User: The target is an XRE family transcriptional regulator from the Terrabacteria group, possibly a single domain of it.

Target sequence: MARISSPASEHIGARITAVRKSQHMTVDQLGVASRIDSSNIRSYESGRALMSLPSLVRIAEALGVEAGQLLDGVTSQMFGR

Starting antibody Fv, numbered sequentially along each chain (H: heavy, L: light; unprefixed residues are the target's): VH: QVQLVQSGAEVKKPGSSVKVSCKASGGTLITYGVSWVRQAPGQGLEWMGGIIRILGTINYAQKFQGRVTITADESTSTAYMELSSLRSEDTAVYYCARSRDEFRPGSADYWGRGTLVTVSS VL: DIQMTQSPSTLSASVGDRVTITCRASEGFIGWLAWYQQKPGKAPKLLIYKTSKLQSGVPSRFSGSRSGTEFTLTISSLQPDDFATYYCQQANFSSTTFGGGTKVEIK

Backbone model:
Amino acid sequence: MARISSPASEHIGARITAVRKSQHMTVDQLGVASRIDSSNIRSYESGRALMSLPSLVRIAEALGVEAGQLLDGVTSQMFGR
Amino acid sequence: QVQLVQSGAEVKKPGSSVKVSCKASGGTLITYGVSWVRQAPGQGLEWMGGIIRILGTINYAQKFQGRVTITADESTSTAYMELSSLRSEDTAVYYCARSRDEFRPGSADYWGRGTLVTVSS
Amino acid sequence: DIQMTQSPSTLSASVGDRVTITCRASEGFIGWLAWYQQKPGKAPKLLIYKTSKLQSGVPSRFSGSRSGTEFTLTISSLQPDDFATYYCQQANFSSTTFGGGTKVEIK
């Protein structure tokens, strides 16, 4: 079981889930639109893993939002140490 | 560049159906999102529905759900919109439009000239 | 369904004026917006996509911006060619909606 990497990954993941659901988009559809494997999308949304910056940008574009909107409310302390 | 060529004007009776075609020339139509938008005389734009080919989905505006059918023929680069149970308030210009974006129906950068459908009672 | 409230419905202006048109989306909307220009008897023409990006061939006097759920189309210095009707369109994944339109008329 992968460790939750930070409160930041949980926050960003929850934001992605909320935006995706508000548009009635499935995880599989987000995977197709972002060109990211659905299992990785699930890991990002759950907060178990934090995506790379390229993956964050691809997810934002697939959702039709700015990448910064997925980071809204994130602080450096949320990554720990 | 791509041109979207629509079928000609039609006069229809209430209760009948109309099927409008939209063919791309000089490019592909179906690879991008294709939308149908109507405009009644003196009124604003109304999105009716569209096809998102890469996702294999067809989305309809709630107002038109159950009366509109949108289809496409890849071999001829032609999209179709059929509106059934016509009423006088369906008198409008019907546009087809190609979205810039492969994954959603908005932001259309190519438009047909429109097809006037008149429903006379 | 997302509601788009476009204002004003009609706007009188002179050549050279700064013109501002707004669209307000339902609370919580965070997606992109497009802006169109339409002249009588013609199909709409895309001006702005992804909220703020200028479509190819559109003059730089046009710009789009956003604050929360409020979106703005700005014409920095109105030209004679700019008297037309303008529409916003939300560009969501599952469906889309146009604003009611803004007619820009000569004062």

Model: Every structure and binding effect discussed here is a computed prediction, not a measurement.

User: Which way does binding move with L:Gly31→Asn?

Model: Sharply downward, by prediction. L:Gly31 in CDR-L1 only grazes Gly64 and Val65, and with asparagine there the complex cannot be placed reliably. That leaves no contacts to explain the drop, and the starting design remains the current lead.

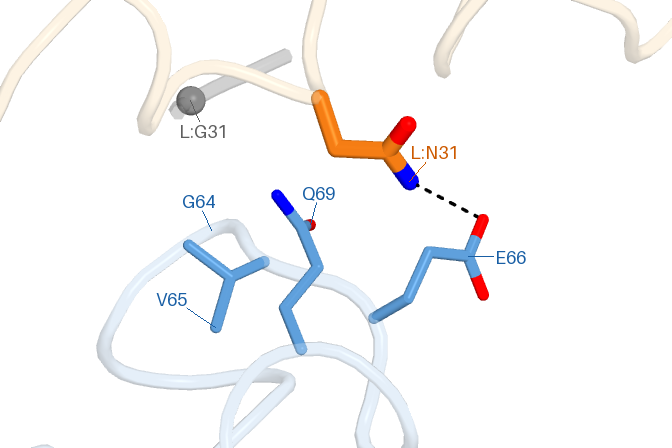
L:Gly31→Asn with Gly64, Val65, Glu66 and Gln69, showing the old side chain in gray, the new one in orange and target residues in blue. Each close-up shows one of several predicted models, with close polar atoms joined by dashes; the text counts only contacts that most of the models share.

User: Should L:Asn92→Leu be considered a downgrade from the current lead?

Model: No, it is a predicted upgrade. Both side chains rest against Gln23 from CDR-L3, so the asparagine's amide appears dispensable. Elsewhere, H:Leu55 gains contact with Gln29 and L:Ile30 settles against Gln69, which may reflect a snugger overall fit. This candidate becomes the current lead.

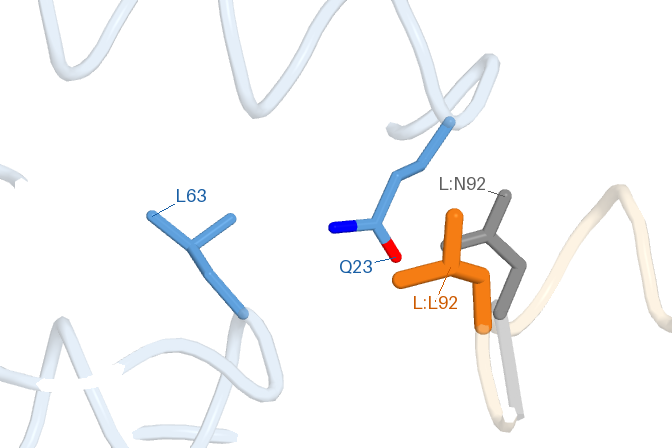
L:Asn92→Leu with Gln23 and Leu63.

User: I'm thinking about L:Gly31→Asn/L:Trp32→Gln. Worth it?

Model: Probably not; binding is predicted to fall. L:Trp32 lies across Glu61, Gly64 and Val65, and hydrogen-bonds to Glu66 and, backbone to backbone, to Gly64. Glutamine merely leans on Gly64. L:Asn31 bonds to Glu66 instead, but the contacts the current lead just gained disappear. Losing the broad indole ring is a plausible cost, though either mutation could contribute.

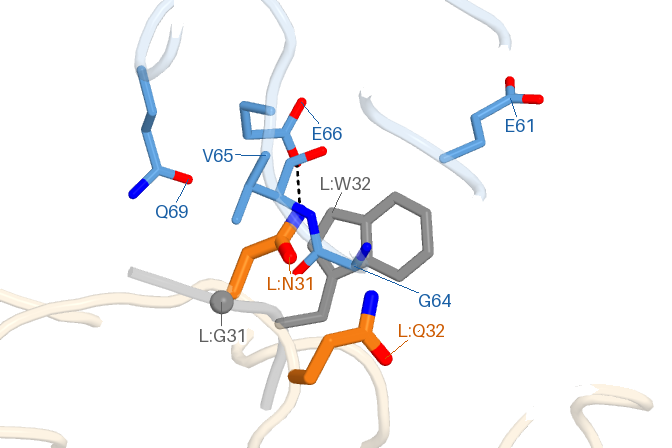
L:Gly31→Asn/L:Trp32→Gln with Glu61, Gly64, Val65, Glu66 and Gln69.

User: Is L:Trp32→Glu/L:Lys53→Thr bad news for binding?

Model: Yes, the prediction is for weaker binding. L:Glu32 keeps contact with Gly64 and Val65 but lets go of Glu61 and Glu66, acidic residues likely to repel it. The binder shifts, and L:Phe93 loses Met25 and its bond to Gln23. L:53 in CDR-L2 has no lasting target contact either way, though an indirect effect remains possible.

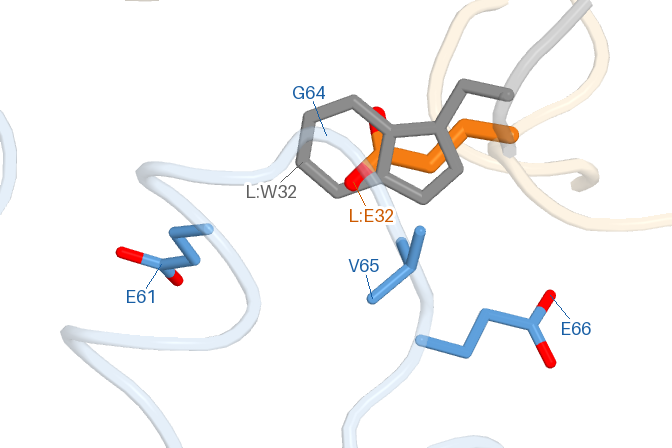
L:Trp32→Glu with Glu61, Gly64, Val65 and Glu66.

User: What direction does binding take with L:Gly31→Phe?

Model: Downward, in the prediction. The new ring meets Val65, Glu66 and Gln69, and L:Phe29 reaches Val19. However, L:Ile30 comes off Val65 and H:Leu55 off Gln29. In this setting the ring seems to displace existing contacts as it makes its own, and the current lead stands.

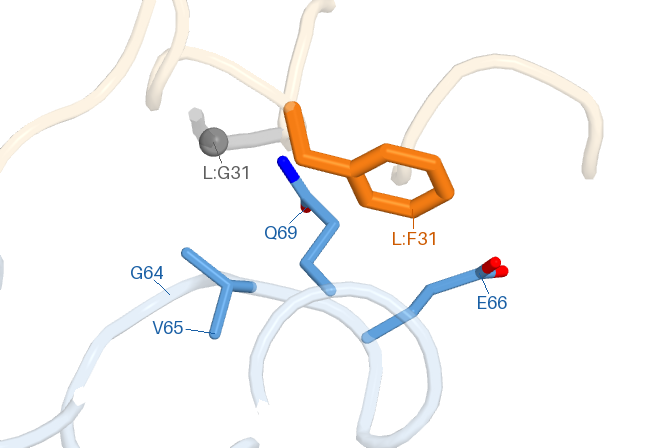
L:Gly31→Phe with Gly64, Val65, Glu66 and Gln69.

User: Would H:Arg104→Gln/L:Trp32→Leu count as a downgrade?

Model: Yes, a large predicted downgrade. H:Arg104 in CDR-H3 donates hydrogen bonds to the backbone of Glu61 and Ala62, where a target helix ends, and L:Trp32 covers the adjoining loop. With both replaced, no dependable binding mode emerges. The pair may anchor this patch, but their separate shares are unknown.

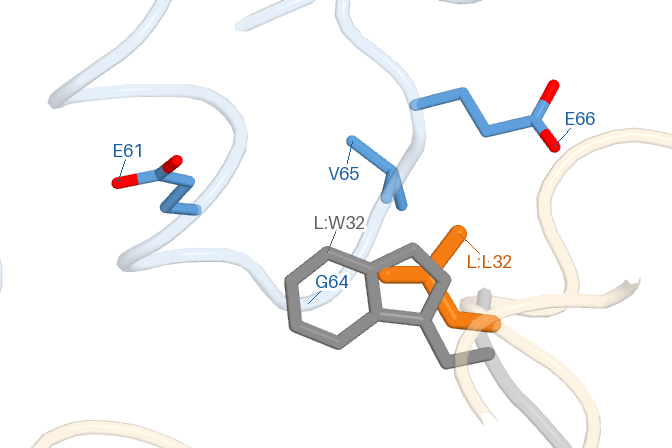
L:Trp32→Leu with Glu61, Gly64, Val65 and Glu66.

User: How about L:Gly31→Phe/L:Leu92→Ser? Is that worthwhile?

Model: Probably, yes. A gain in binding is predicted, and both mutations enter the current lead. L:Ser92 still touches Gln23, while L:Phe31 now sits against Val19, Gln23 and Val65. L:Phe29 spreads over Ala18, Val19 and Ser22. The gain comes despite losses that include a salt bridge from H:Glu102 to Arg35.

The same phenylalanine was unfavorable alongside L:Leu92, so the smaller serine may give it room to turn toward Val19. Serine without the phenylalanine is untested.

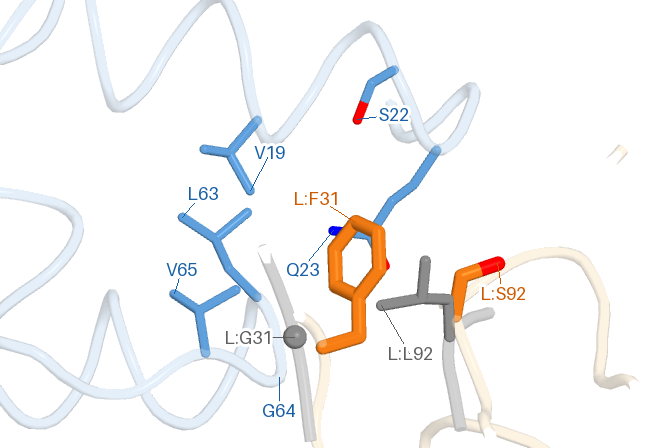
L:Gly31→Phe/L:Leu92→Ser with Val19, Ser22, Gln23, Leu63, Gly64 and Val65.

User: Does H:Arg104→Gln on its own spell bad news?

Model: Yes, binding is expected to weaken. In the current lead, the arginine hydrogen-bonds to both Gln23 and the Ala62 backbone. Glutamine holds no stable contact, and H:Phe103 also leaves Ala33. This isolates the arginine's value, which probably comes from its reach and a positive charge suited to the carbonyls at a helix end.

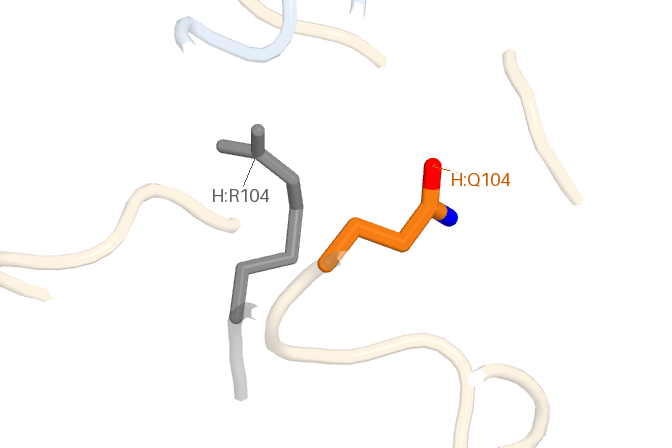
H:Arg104→Gln, with the old binder laid onto the new pose and no target residue near enough to draw.

User: For H:Asp109→Gln/L:Leu33→Phe, does binding go up or down?

Model: Far down, according to the prediction, with no trustworthy arrangement of the complex. Neither original residue holds the target, so contacts do not explain it. The mutations might disturb the support of CDR-H3 and CDR-L1, their respective loops.

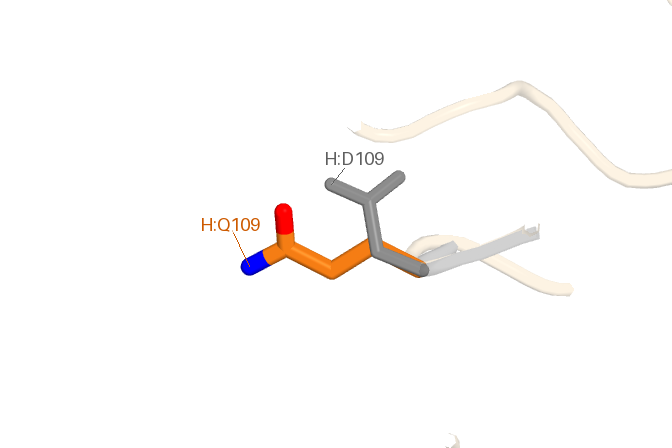
H:Asp109→Gln, with the variant laid onto the earlier design's pose and no target residue near enough to draw.

User: Is L:Phe93→Leu/L:Ser94→Lys a step down from the current lead?

Model: Yes, it is modelled as a downgrade. Leucine preserves the contacts of L:Phe93 with Gln23 and Met25 but falls short of Gln29. Lysine rests on His24 and gives up the hydrogen bond from L:Ser94 to the Gln23 backbone. Either the smaller surface or the missing hydroxyl could be responsible.

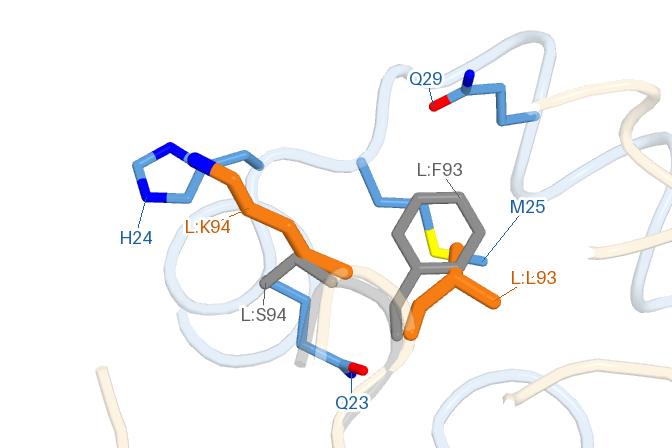
L:Phe93→Leu/L:Ser94→Lys with Gln23, His24, Met25 and Gln29.

User: Is H:Arg104→Tyr/L:Trp32→Gln worth making?

Model: Probably not; a steep fall in binding is predicted, and the binder finds no convincing position. Tyrosine lacks the charge and multiple donors that arginine offers Gln23 and Ala62, while glutamine lacks the ring that spans Glu61, Gly64 and Val65. Replacing both neighbors again appears to undermine the interface.

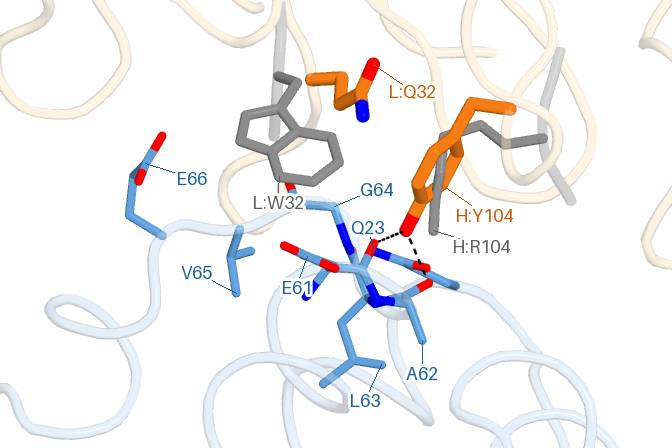
H:Arg104→Tyr/L:Trp32→Gln with Gln23, Glu61, Ala62, Leu63, Gly64, Val65 and Glu66.

User: And is H:Arg104→Tyr/L:Phe93→Met bad news?

Model: Yes, very bad news for predicted binding. Even with L:Trp32 intact, the complex has no reliable geometry. Both original residues engage Gln23, so changing them together may loosen the grip there, though neither mutation can be blamed alone.

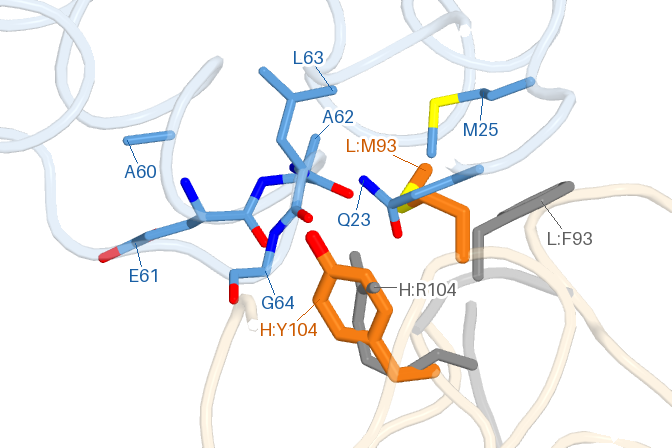
H:Arg104→Tyr/L:Phe93→Met, with the variant laid onto the earlier design's pose near Gln23, Met25, Glu61, Ala62 and Leu63.

User: How does binding respond to H:Leu55→Gly/L:Ser94→Leu?

Model: It deteriorates in the prediction. Glycine removes the hydrophobic contact that H:Leu55 in CDR-H2 makes with Val32. L:Leu94, like lysine earlier, trades the bond to the Gln23 backbone for a touch on His24, and L:Phe31 slips off Val19. Both mutations remove an interaction, so both may contribute.

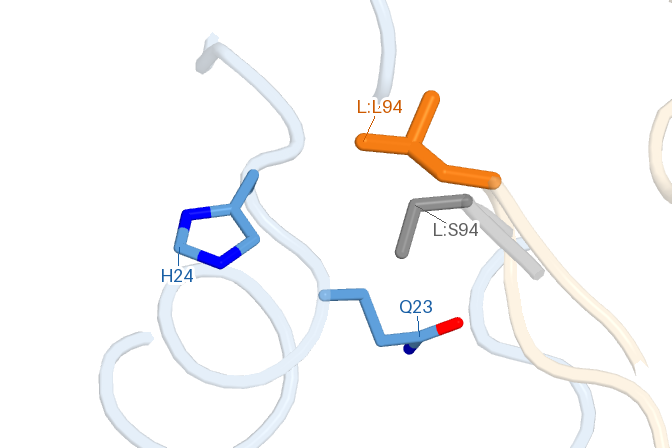
L:Ser94→Leu with Gln23 and His24.

User: Should I regard L:Phe29→Val/L:Ser94→Gly as a downgrade?

Model: Yes, computed binding is weaker. L:Phe29 in CDR-L1 covers Ala18, Val19 and Ser22 along a helix, whereas valine reaches only Val19. Glycine has no hydroxyl and just brushes Gln23. L:Trp32 regains its bond to Glu66, but L:Arg66 loses a salt bridge to that residue. The shorter side chains seem to give up too much, and the current lead is unchanged.

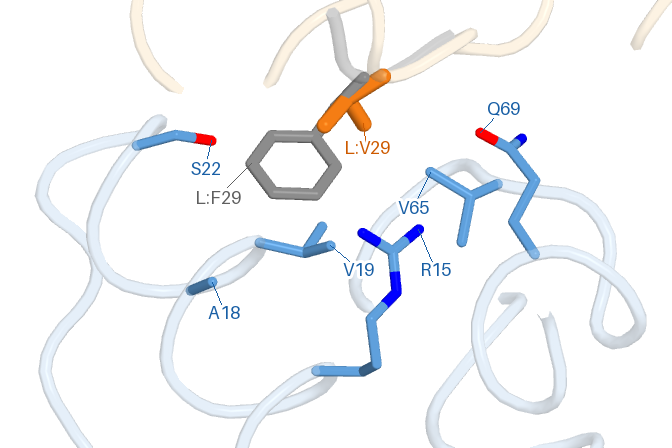
L:Phe29→Val with Arg15, Ala18, Val19, Ser22, Val65 and Gln69.

User: I'm considering H:Thr57→Ala/H:Phe103→Tyr. Any benefit?

Model: Probably, yes. A large gain in binding is predicted, making this the current lead. H:Phe103 in CDR-H3 contacts Ala33, and tyrosine extends that to Val32. H:57 in CDR-H2 only skims Gln29 before and after, but nearby H:Leu55 gains a backbone hydrogen bond to it. H:Arg104 also meets Gly64 and L:Trp32 bonds to Glu66, although the L:Arg66 salt bridge and the L:Phe31 contact with Val19 go.

The heavy chain seems to sit more closely on the Gln29 to Ala33 helix. Whether tyrosine, alanine or both bring that about is unresolved.

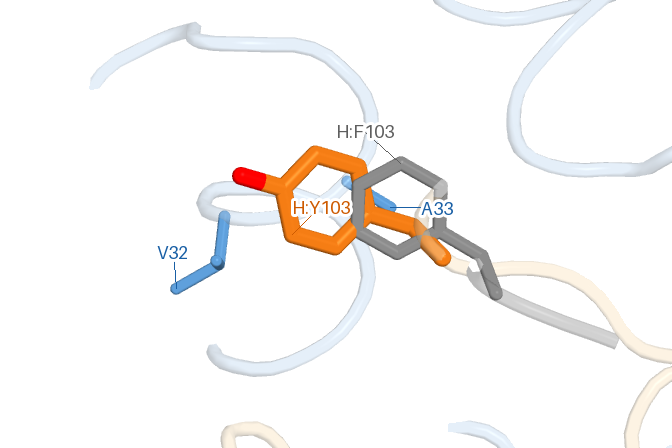
H:Phe103→Tyr with Val32 and Ala33.

User: Would H:Ile54→Asn/L:Ile30→Arg be bad news?

Model: Yes, binding is predicted to drop sharply. L:Arg30 keeps the isoleucine's contact and backbone bond with Gln69. H:Ile54 has no persistent target contact, and asparagine only grazes Val32. Its neighbor H:Leu55 loses the bond to Gln29, hinting at a disturbed CDR-H2, but these modest changes do not explain so large a fall.

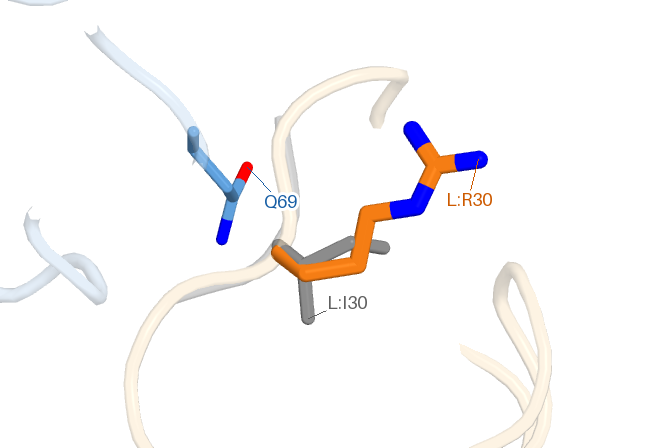
L:Ile30→Arg with Gln69.

User: Which direction does H:Arg104→Gln/L:Trp32→Glu send binding?

Model: Strongly downward, as modelled. H:Gln104 bonds to Glu61 but abandons the arginine's bonds to Gln23 and the backbone of Ala62 and Leu63. L:Glu32 retains only Gly64. Trading a positive charge and an aromatic ring for an amide and an acid probably suits this acidic patch poorly, even with the L:Arg66 salt bridge restored.

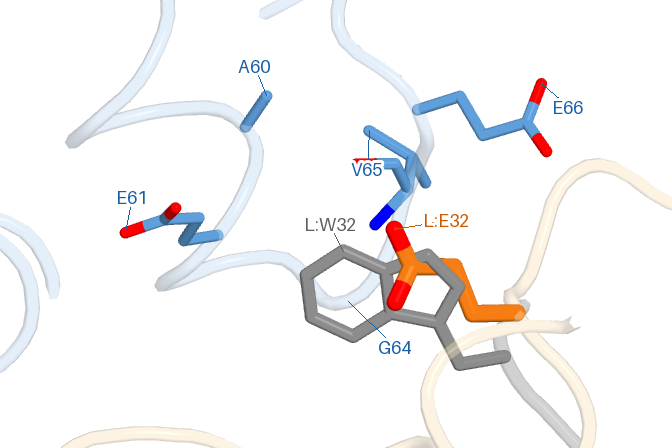
L:Trp32→Glu with Ala60, Glu61, Gly64, Val65 and Glu66.

User: Which design is best overall, and what does this target want from a binder?

Model: The best candidate carries H:Thr57→Ala/H:Phe103→Tyr/L:Gly31→Phe/L:Asn92→Ser. It is predicted to bind far better than the starting design, with a confidently modelled interface.

Its sequence is: VH: QVQLVQSGAEVKKPGSSVKVSCKASGGTLITYGVSWVRQAPGQGLEWMGGIIRILGAINYAQKFQGRVTITADESTSTAYMELSSLRSEDTAVYYCARSRDEYRPGSADYWGRGTLVTVSS VL: DIQMTQSPSTLSASVGDRVTITCRASEGFIFWLAWYQQKPGKAPKLLIYKTSKLQSGVPSRFSGSRSGTEFTLTISSLQPDDFATYYCQQASFSSTTFGGGTKVEIK

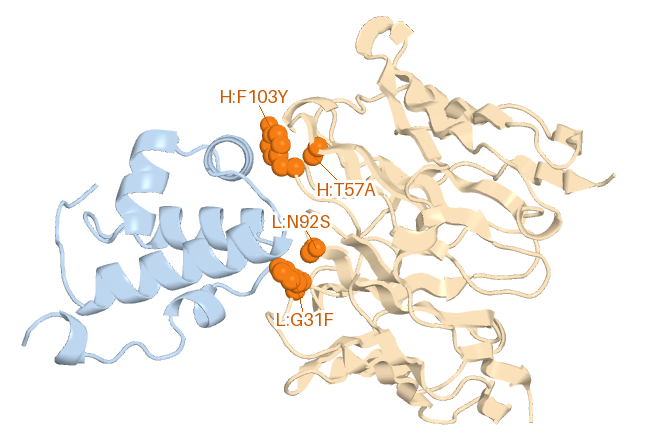
The whole final complex, with the target in pale blue, the binder in pale orange and side chains that differ from the start as orange spheres.

Model: At the acidic patch from Glu61 to Glu66, the predictions favor a long, positive hydrogen-bond donor at H:104 and a broad aromatic ring at L:32. Arginine links Gln23 to the backbone of Ala62 and Leu63, while tryptophan covers Gly64 and Val65 and bonds to Glu66. Only the arginine's contribution is isolated by a single mutation.

Around Gln23, they favor phenylalanine at L:31 paired with a small serine at L:92, an aromatic ring at L:93 reaching Met25 and Gln29, and a small hydroxyl side chain at L:94. Phenylalanine at L:29 covers the helix from Ala18 to Ser22, and L:Ile30 holds Gln69. On the Gln29 to Ala33 helix, they favor hydrophobic leucine at H:55 and tyrosine at H:103, together with alanine at H:57. Most of these preferences rest on paired mutations.

The predictions argue against replacing H:Arg104 and L:Trp32, especially together, and against asparagine at L:31, phenylalanine at L:31 combined with leucine at L:92, or losing the L:94 hydroxyl. They also discourage shrinking the side chains that cover the target, or assuming that loop residues without target contacts are free to change.